Engineer: Which surface of the target, an HTH HARE-type domain-containing protein, does this antibody Fv cover?

The target sequence is MSKYDQAAIEAVELIYQGATNSPVEAWDIATSELFGKGSWGQKKGCPKNAFLGLCEEGCIEGIPKGLYNTRRKSKNKDYAIKAVKLIKVQPNLLENIKELWNKVTNNSGISHNHQMDVVKALSKKNYIQG

The starting design is VH: QVQLQESGPGLVKPSETLSLTCTVSGFTSDLRFVHWVRQAPGKGLEWLGVIVSNGYANYNTPFTSRLTISVDTSKNQFSLKLSSVTAADTAVYYCARAERGAFAHWGQGTLVTVSS VL: EIVLTQSPDFQSVTPKEKVTITCRASQSVGTNLHWYQQKPDQSPKLLIKHASQSASGIPSRFSGSGSGTDFTLTINSLEAEDAATYYCQQSYSTQTTFGQGTKLEIK

The predicted pose of the binder on its target:
């Protein structure tokens, strides 16, 4: 399990436990624990925006649809949502992150930067609303 | 399997600080969450707060001025301190762990009586 | 604060009867509503999680239904060992709350 897999799980669990109801705060708390406060690993936008995008669209069981990351639009939200839809049709894609990423990006050659780690972790934990 | 055990003094004098410890076993090195819930004799369940093993805590609003929940991760021990107690704080105190918001694991509870 | 109101407060029931306990939330909690059984001098025991999902090891006579504000715990063919107090709990808010409890007694 990568640190971003674990960050996604812990962020959702922080919300489930009532420690916070803010997905942004939940991500910041989880990544502070895993990477250290203010670190490059915590600041990495790709997995964060994938996570927040799933939250905004109501894709995570128990987390209401809303505008949690209003600061900017992100393609990583769109990638995460497309990945969730693909996994519902083809669950075996959870076992091949590279293939999932290639499908999500239409084989564009964009480098994967932990966006699918977030989707995989939450899907395997059954936190994705389905 | 996760196991939780509350401990501490059974009797506390009014105006003093109630202090309890929850010892947890069966955890791995993952981020840990412990809730505290109490039940006055003959009454319902009252959630007090949650502590995360990194020290982050969220308290039930009426208790924010009197309640401190803390953790010693080296001992897997979670502490509750409630200051300025009165007879109304007499209760069985439970520590619990939630799974997606549902309290799946409870300690046995410990009765604390606030009396002169 | 999300208030959970249970009904009835008390019920005296005959074994093998169907028992229904309700929980009404003051605002929508989605499916973040859980049910507990508590016997005298014991810790609460999780029965139903997320409105309708049975917890591990719970007899099939216990079931839950509902979403939003109105929830029901059903005991299909009550057994004597089911005499207990039952609580609902919402985890939608960071301020989790419990219902006031429903006590079931056996006739």
């Amino acid at each position: 399990m990568s640190k971003y897999d674990q960050a996604a799980i812990e962020a959702v669990e922080l919300i489930y436990q009532g420690a916070t109801n803010s997905p942004v705060e939940a991500w910041d708390i989880a990544t502070s624990e895993l990477f250290g406060k203010g670190s490059w690993g915590q600041k990495k936008g790709c997995p964060k925006n994938a996570f927040l995008g799933l939250c905004e669209e109501g894709c995570i069981e128990g987390i209401p649809k809303g505008l949690y990351n209003t600061r900017r639009k992100s393609k990583n939200k769109d990638y995460a949502i497309k990945a969730v839809k693909l996994i519902k049709v083809q669950p075996n894609l959870l076992e091949n992150i590279k293939e999932l990423w290639n499908k999500v990006t239409n084989n564009s050659g964009i480098s994967h930067n932990h966006q699918m780690d977030v989707v995989k972790a939450l899907s395997k934990k059954n936190y994705i609303q389905g | 399997q996760v196991q939780l055990q509350e401990s501490g003094p059974g009797l506390v004098k009014p105006s003093e600080t109630l202090s309890l410890t929850c010892t947890v076993s069966g955890f791995t090195s993952d981020l840990r969450f412990v809730h505290w819930v109490r039940q006055a004799p003959g009454k319902g369940l009252e959630w007090l707060g949650v502590i995360v093993s990194n020290g982050y805590a969220n308290y039930n609003t009426p208790f924010t001025s009197r309640l401190t929940i803390s953790v010693d991760t080296s001992k897997n021990q979670f502490s509750l301190k409630l200051s300025s107690v009165t007879a109304a704080d007499t209760a069985v105190y439970y520590c619990a762990r939630a799974e997606r918001g549902a309290f799946a694991h409870w300690g046995q509870g410990t009765l604390v009586t606030v009396s002169s | 604060e999300i208030v959970l109101t249970q009904s009835p407060d008390f019920q005296s029931v005959t074994p093998k009867e169907k028992v229904t306990i309700t929980c009404r939330a003051s605002q929508s909690v989605g499916t973040n509503l859980h049910w507990y059984q508590q016997k005298p001098d014991q810790s609460p025991k999780l029965l139903i999680k997320h409105a309708s999902q049975s917890a591990s090891g719970i007899p099939s006579r216990f079931s839950g239904s509902g979403s939003g504000t109105d929830f029901t715990l059903t005991i299909n063919s009550l057994e004597a060992e089911d005499a207990a107090t039952y609580y609902c709990q919402q985890s939608y808010s960071t301020q989790t709350t419990f219902g006031q409890g429903t006590k079931l007694e056996i006739k």

Analyst: It covers a helix, the loop that follows, and parts of nearby helices and loops. The structures and binding effects, however plausible, are computed rather than measured. H: and L: mark the binder's heavy and light chains, unprefixed residues are the target's, and numbering is sequential along each chain.

Engineer: Is H:Val52 to Ala, in CDR-H2, expected to enhance or reduce affinity?

Analyst: The start has no reliable pose, so the valine's contacts are unknown. The swap is expected to enhance affinity greatly, and this variant becomes the working design. Alanine only grazes Leu14, so it probably helps by removing obstructive bulk.

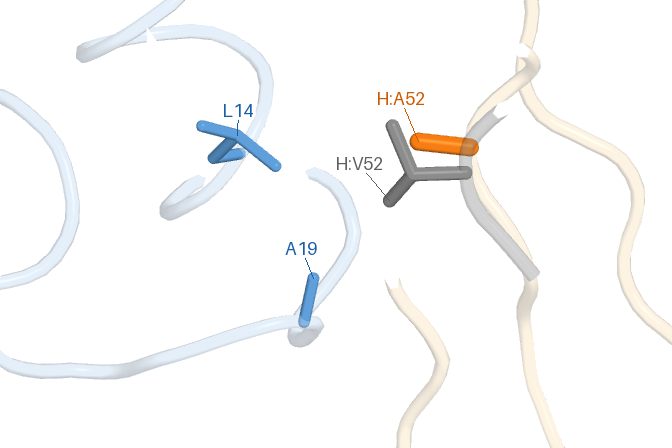
H:Val52 to Ala near Leu14 and Ala19, with the old side chain gray, the new one orange and target residues blue. Only one of the repeated predictions is pictured each time, with dashes for its possible hydrogen bonds; the text goes by what most predictions agree on, which may be fewer bonds.

Engineer: In CDR-H1, H:Phe33 rests against Glu13, Leu14 and Gln17. What's the binding outcome of swapping it to Pro?

Analyst: A large predicted reduction, with no dependable pose. Proline likely sacrifices the ring's broad contact with the helix and may distort the binder's loop.

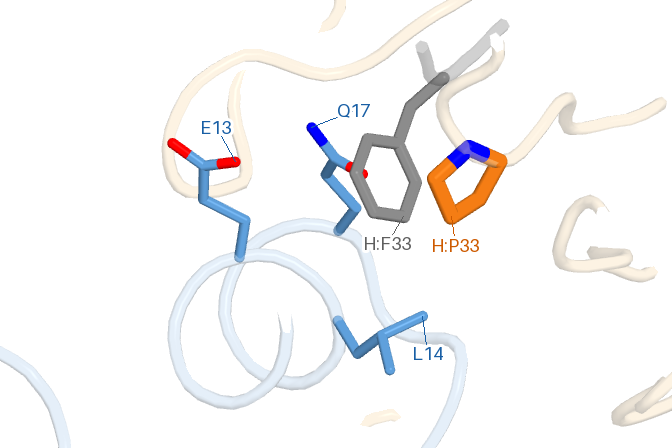
H:Phe33 to Pro, with Glu13, Leu14 and Gln17.

Engineer: H:Tyr56 in CDR-H2 lies against Ala19 and Ile29 and hydrogen-bonds to Glu25. Which direction does binding move with Leu there?

Analyst: Sharply downward, by prediction, and the binder's placement becomes uncertain. Leucine is shorter and has no polar tip for Glu25, which may explain it.

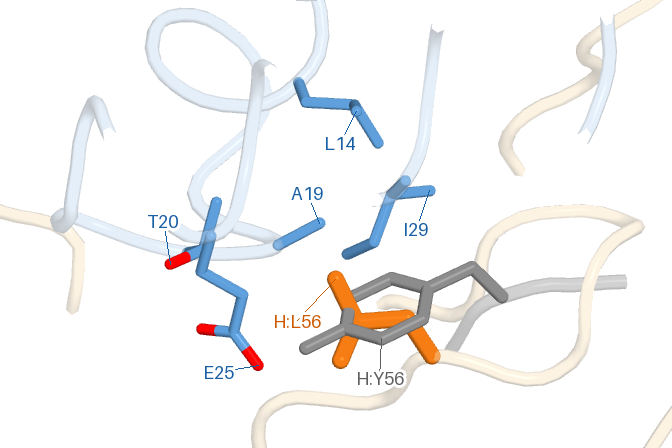
H:Tyr56 to Leu, with Ala19, Glu25 and Ile29.

Engineer: Estimate whether H:Phe33 to His with H:Ala52 to Ile, both beside Leu14, improves, impairs or maintains binding.

Analyst: It is predicted to impair binding severely, leaving no credible pose. Histidine is more polar than phenylalanine, and isoleucine restores branched bulk where alanine helps. Either could be responsible.

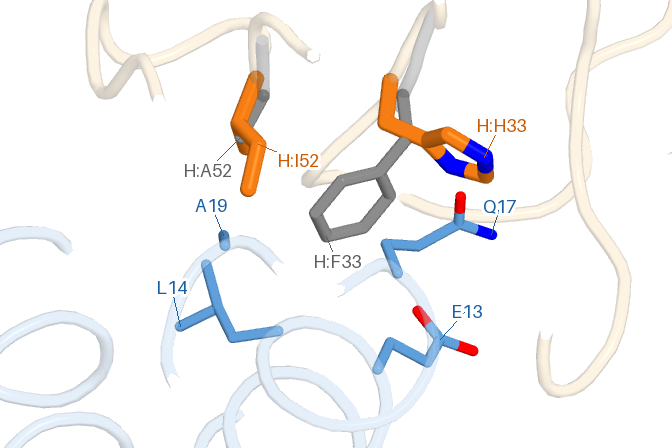
H:Phe33 to His and H:Ala52 to Ile, laid onto the working design's pose near Glu13, Leu14, Gln17 and Ala19.

Engineer: H:Val50 in CDR-H2 brushes Gln17, Gly18 and Ala19, while H:Tyr56 bonds to Glu25. Does H:Val50 to Ile with H:Tyr56 to Phe make a weaker binder?

Analyst: Yes, weaker as modelled. Isoleucine meets Gln17 and phenylalanine keeps Ala19 and Ile29, but the Glu25 bond disappears, as does H:Asn58's bond to the Gly18 backbone. Those losses plausibly matter, though neither swap is isolated.

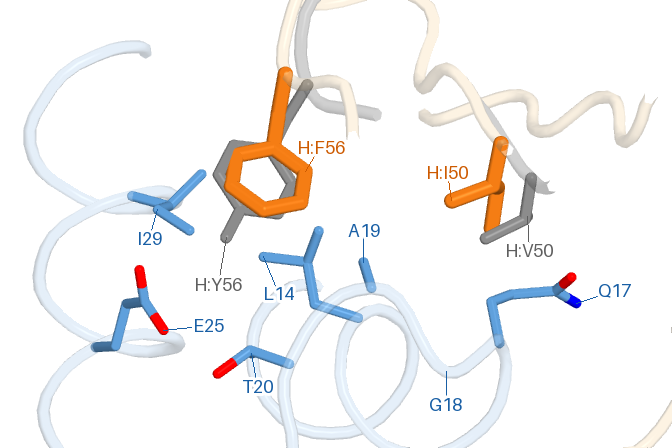
H:Val50 to Ile and H:Tyr56 to Phe, with Gln17, Gly18, Ala19, Glu25 and Ile29.

Engineer: Besides bonding to Gly18, H:Asn58 touches Ala19, and H:Glu99 in CDR-H3 skims Gln17. Does H:Asn58 to Leu with H:Glu99 to Ile lose or gain affinity?

Analyst: It loses much of its predicted affinity and has no settled pose. Leucine's side chain cannot make the Gly18 bond, but the isoleucine may contribute too.

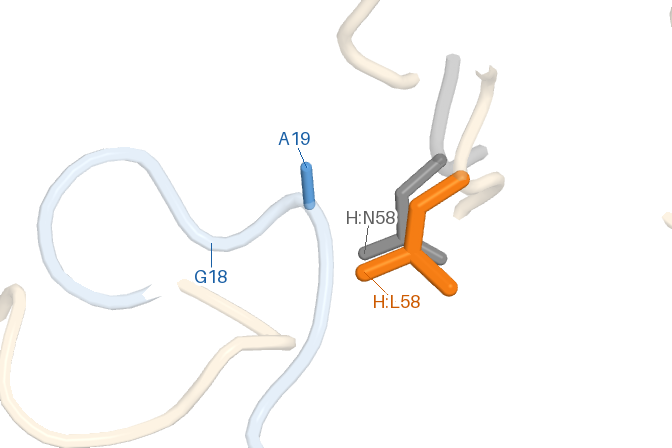
H:Asn58 to Leu, with Gly18 and Ala19.

Engineer: L:Thr94 in CDR-L3 sits against Gly18, Thr20 and Asn21. Is Gln there expected to enhance or reduce affinity?

Analyst: Expected to do neither, so threonine stays. Glutamine keeps Thr20 and Asn21 and exchanges the Gly18 contact for a hydrogen bond to the Ala19 backbone, apparently an even trade.

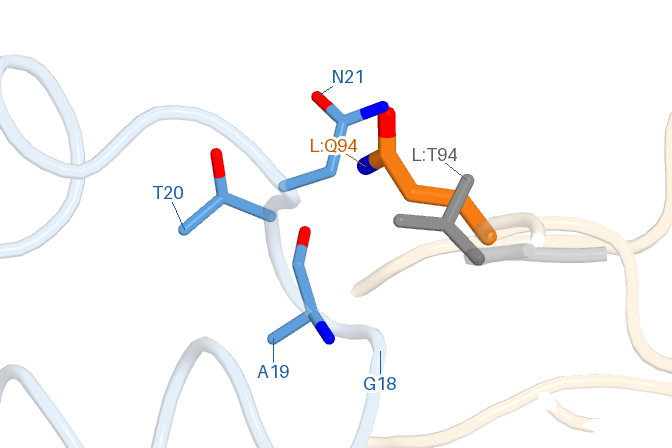
L:Thr94 to Gln, with Gly18, Ala19, Thr20 and Asn21.

Engineer: What's the outcome of H:Asn58 to Ser alone, at CDR-H2's contact with Gly18 and Ala19?

Analyst: A reduction in predicted binding. Serine loses the Gly18 bond and hardly reaches Ala19. The pose shifts: H:Arg100 gains a backbone bond with Tyr16 and contact with Glu61, but H:Tyr56 loses its Glu25 bond and L:Thr94 leaves Gly18. Asparagine's reach seems to hold the binder in register.

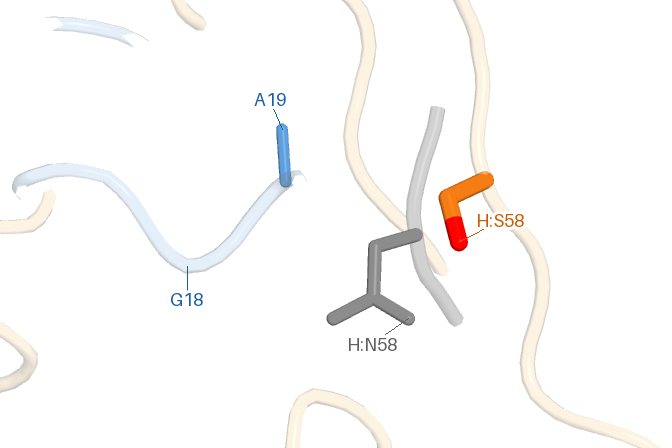
H:Asn58 to Ser, with Gly18 and Ala19.

Engineer: H:Asp30 in CDR-H1 touches Gln6. Which way does binding move with Arg there?

Analyst: Upward in the prediction, and the swap joins the working design. Arginine keeps Gln6 and forms salt bridges with Glu10 and Glu33. A long, positive side chain likely suits this acidic patch better than another acid.

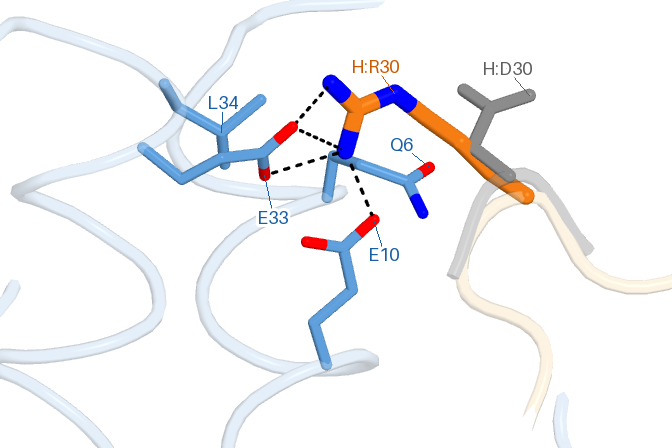
H:Asp30 to Arg, with Gln6, Glu10, Glu33 and Leu34.

Engineer: Next door, H:Leu31 leans on Glu10 and Leu14, while the backbone of H:Ala98 in CDR-H3 bonds to Gln17. Estimate the effect of H:Leu31 to Arg with H:Ala98 to His.

Analyst: Computed binding is badly impaired, with no trustworthy pose. Arginine may spoil the nonpolar contact with Leu14, or histidine may crowd Gln17.

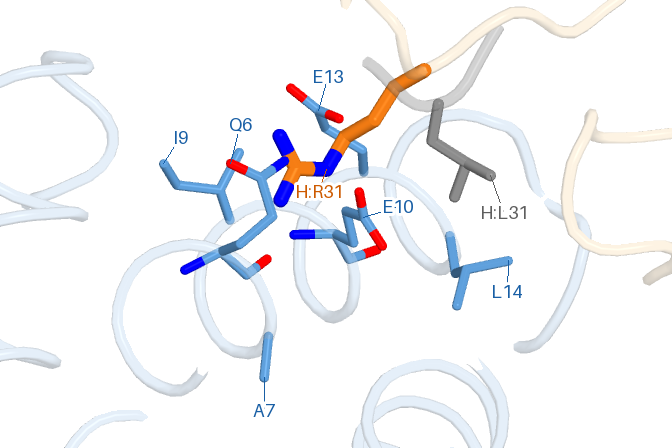
H:Leu31 to Arg, laid onto the working design's pose near Glu10, Glu13 and Leu14.

Engineer: H:Arg30 bridges Glu10 and Glu33, and H:Arg100 in CDR-H3 lies on Tyr16 and bonds to the Asn126 backbone. Does H:Arg30 to Asn with H:Arg100 to Val weaken binding?

Analyst: Yes, it is predicted to be far weaker. Asparagine merely brushes Gln6, Ile9, Glu10 and Glu13, and valine keeps only Tyr16. H:Tyr56 also trades its Glu25 bond for one to the Ala19 backbone. The lost salt bridges probably hurt, but each swap's share is unclear.

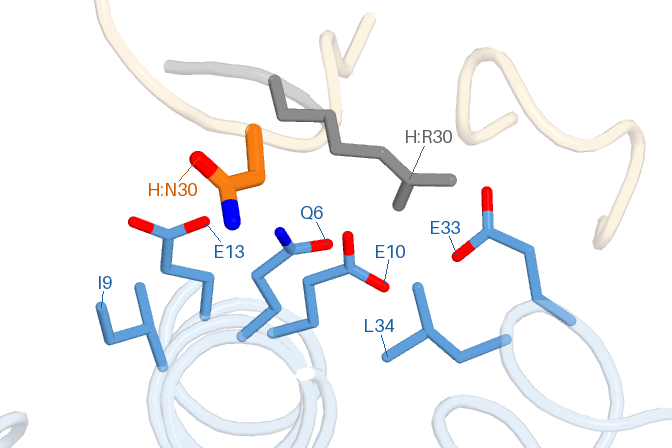
H:Arg30 to Asn, with Gln6, Ile9, Glu10, Glu13 and Glu33.

Engineer: Back at Ala19, Ile29 and Glu25, does H:Tyr56 to Lys lose or gain affinity against the working design?

Analyst: Neither, as computed, so tyrosine stays. Lysine lies along Ala19 and Ile29 and forms a salt bridge with Glu25. Taken with leucine and phenylalanine, this suggests that reaching Glu25 with a polar tip matters more than having a ring.

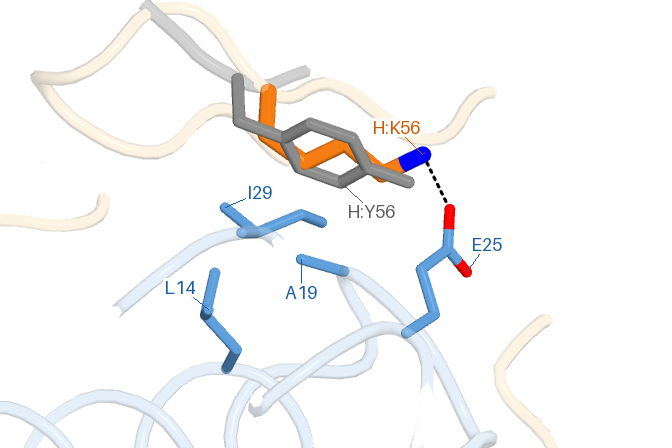
H:Tyr56 to Lys, with Ala19, Glu25 and Ile29.

Engineer: Is H:Arg30 to Thr alone, at the Glu10 and Glu33 salt bridges, expected to enhance or reduce affinity?

Analyst: Expected to reduce it greatly. Threonine hydrogen-bonds to Gln6 and Glu10, and H:Arg100 picks up Tyr127, but the salt bridges are gone. Short, neutral side chains seem a poor substitute here.

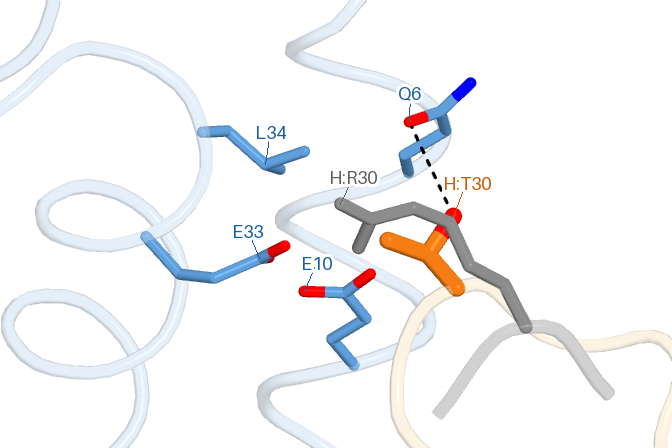
H:Arg30 to Thr, with Gln6, Glu10, Glu33 and Leu34.

Engineer: H:Arg32 in CDR-H1 has no lasting target contact, and H:Gly101 in CDR-H3 pairs backbone to backbone with Tyr16. What's the outcome of H:Arg32 to Gln with H:Gly101 to Phe?

Analyst: An improvement in predicted binding, and both swaps carry forward. Phenylalanine keeps the backbone bond and settles against Ile15, Tyr16 and Gly62, while H:Arg100 gains Tyr127. Glutamine makes no steady contact either. The added packing is a plausible cause, but neither swap can be credited alone.

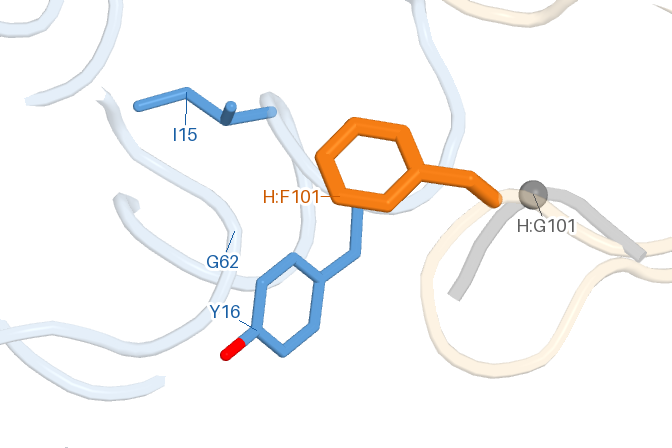
H:Gly101 to Phe, with Ile15, Tyr16 and Gly62.

Engineer: Which direction does binding move with H:Ala98 to Ser, where the binder's backbone holds Gln17?

Analyst: Downward as modelled, so alanine stays. Serine keeps that bond and adds hydrogen bonds to Gln17 and the Tyr16 backbone, so the contacts don't explain the decline.

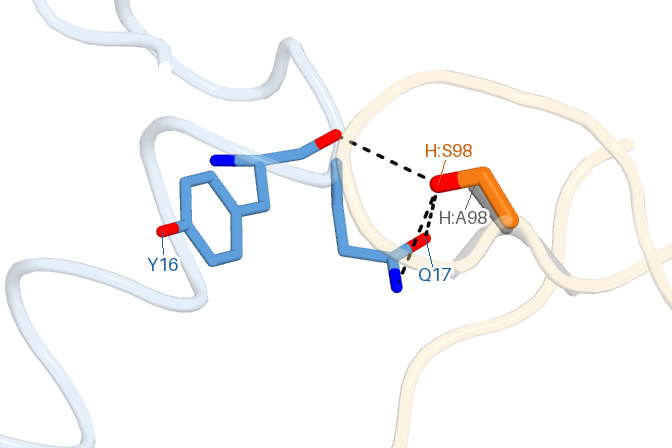
H:Ala98 to Ser, with Tyr16 and Gln17.

Engineer: Which design is best overall?

Analyst: The one combining H:Val52 to Ala, H:Asp30 to Arg, H:Arg32 to Gln and H:Gly101 to Phe. It is predicted to bind far better than the start, with a confidently modelled interface.

Its sequence is VH: QVQLQESGPGLVKPSETLSLTCTVSGFTSRLQFVHWVRQAPGKGLEWLGVIASNGYANYNTPFTSRLTISVDTSKNQFSLKLSSVTAADTAVYYCARAERFAFAHWGQGTLVTVSS VL: EIVLTQSPDFQSVTPKEKVTITCRASQSVGTNLHWYQQKPDQSPKLLIKHASQSASGIPSRFSGSGSGTDFTLTINSLEAEDAATYYCQQSYSTQTTFGQGTKLEIK

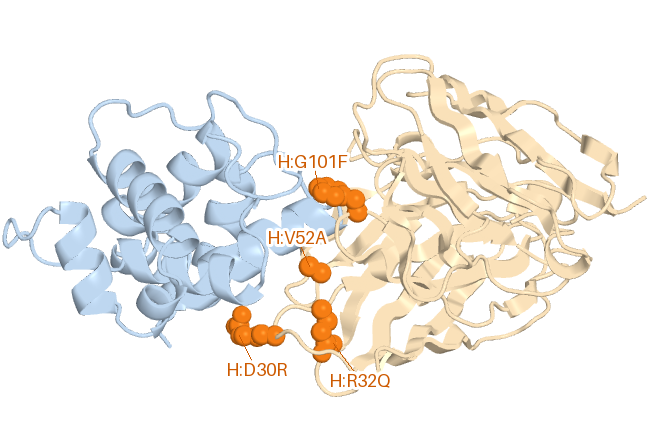
The whole final complex, with the target pale blue, the binder pale orange and side chains that differ from the start as orange spheres.

Engineer: What does this target want from a binder?

Analyst: The predictions favor a long, positive side chain at H:30 for Glu10 and Glu33, nonpolar H:Leu31 and H:Phe33 over Leu14, and a small residue at H:52. H:56 needs length and a polar tip for Glu25, which tyrosine or lysine supplies. H:His35 and the H:Ala98 backbone hydrogen-bond to Gln17, while H:Asn58 and L:Thr94 hold the following loop, where glutamine can replace the threonine. Around Tyr16, the best design places aromatic H:Phe101 beside H:Arg100, which reaches Glu61, Asn126 and Tyr127.

They disfavor short side chains at H:30, proline at H:33, branched bulk at H:52, purely nonpolar residues at H:56, and serine at H:58 or H:98. Extra hydrogen bonds alone do not guarantee better predicted binding.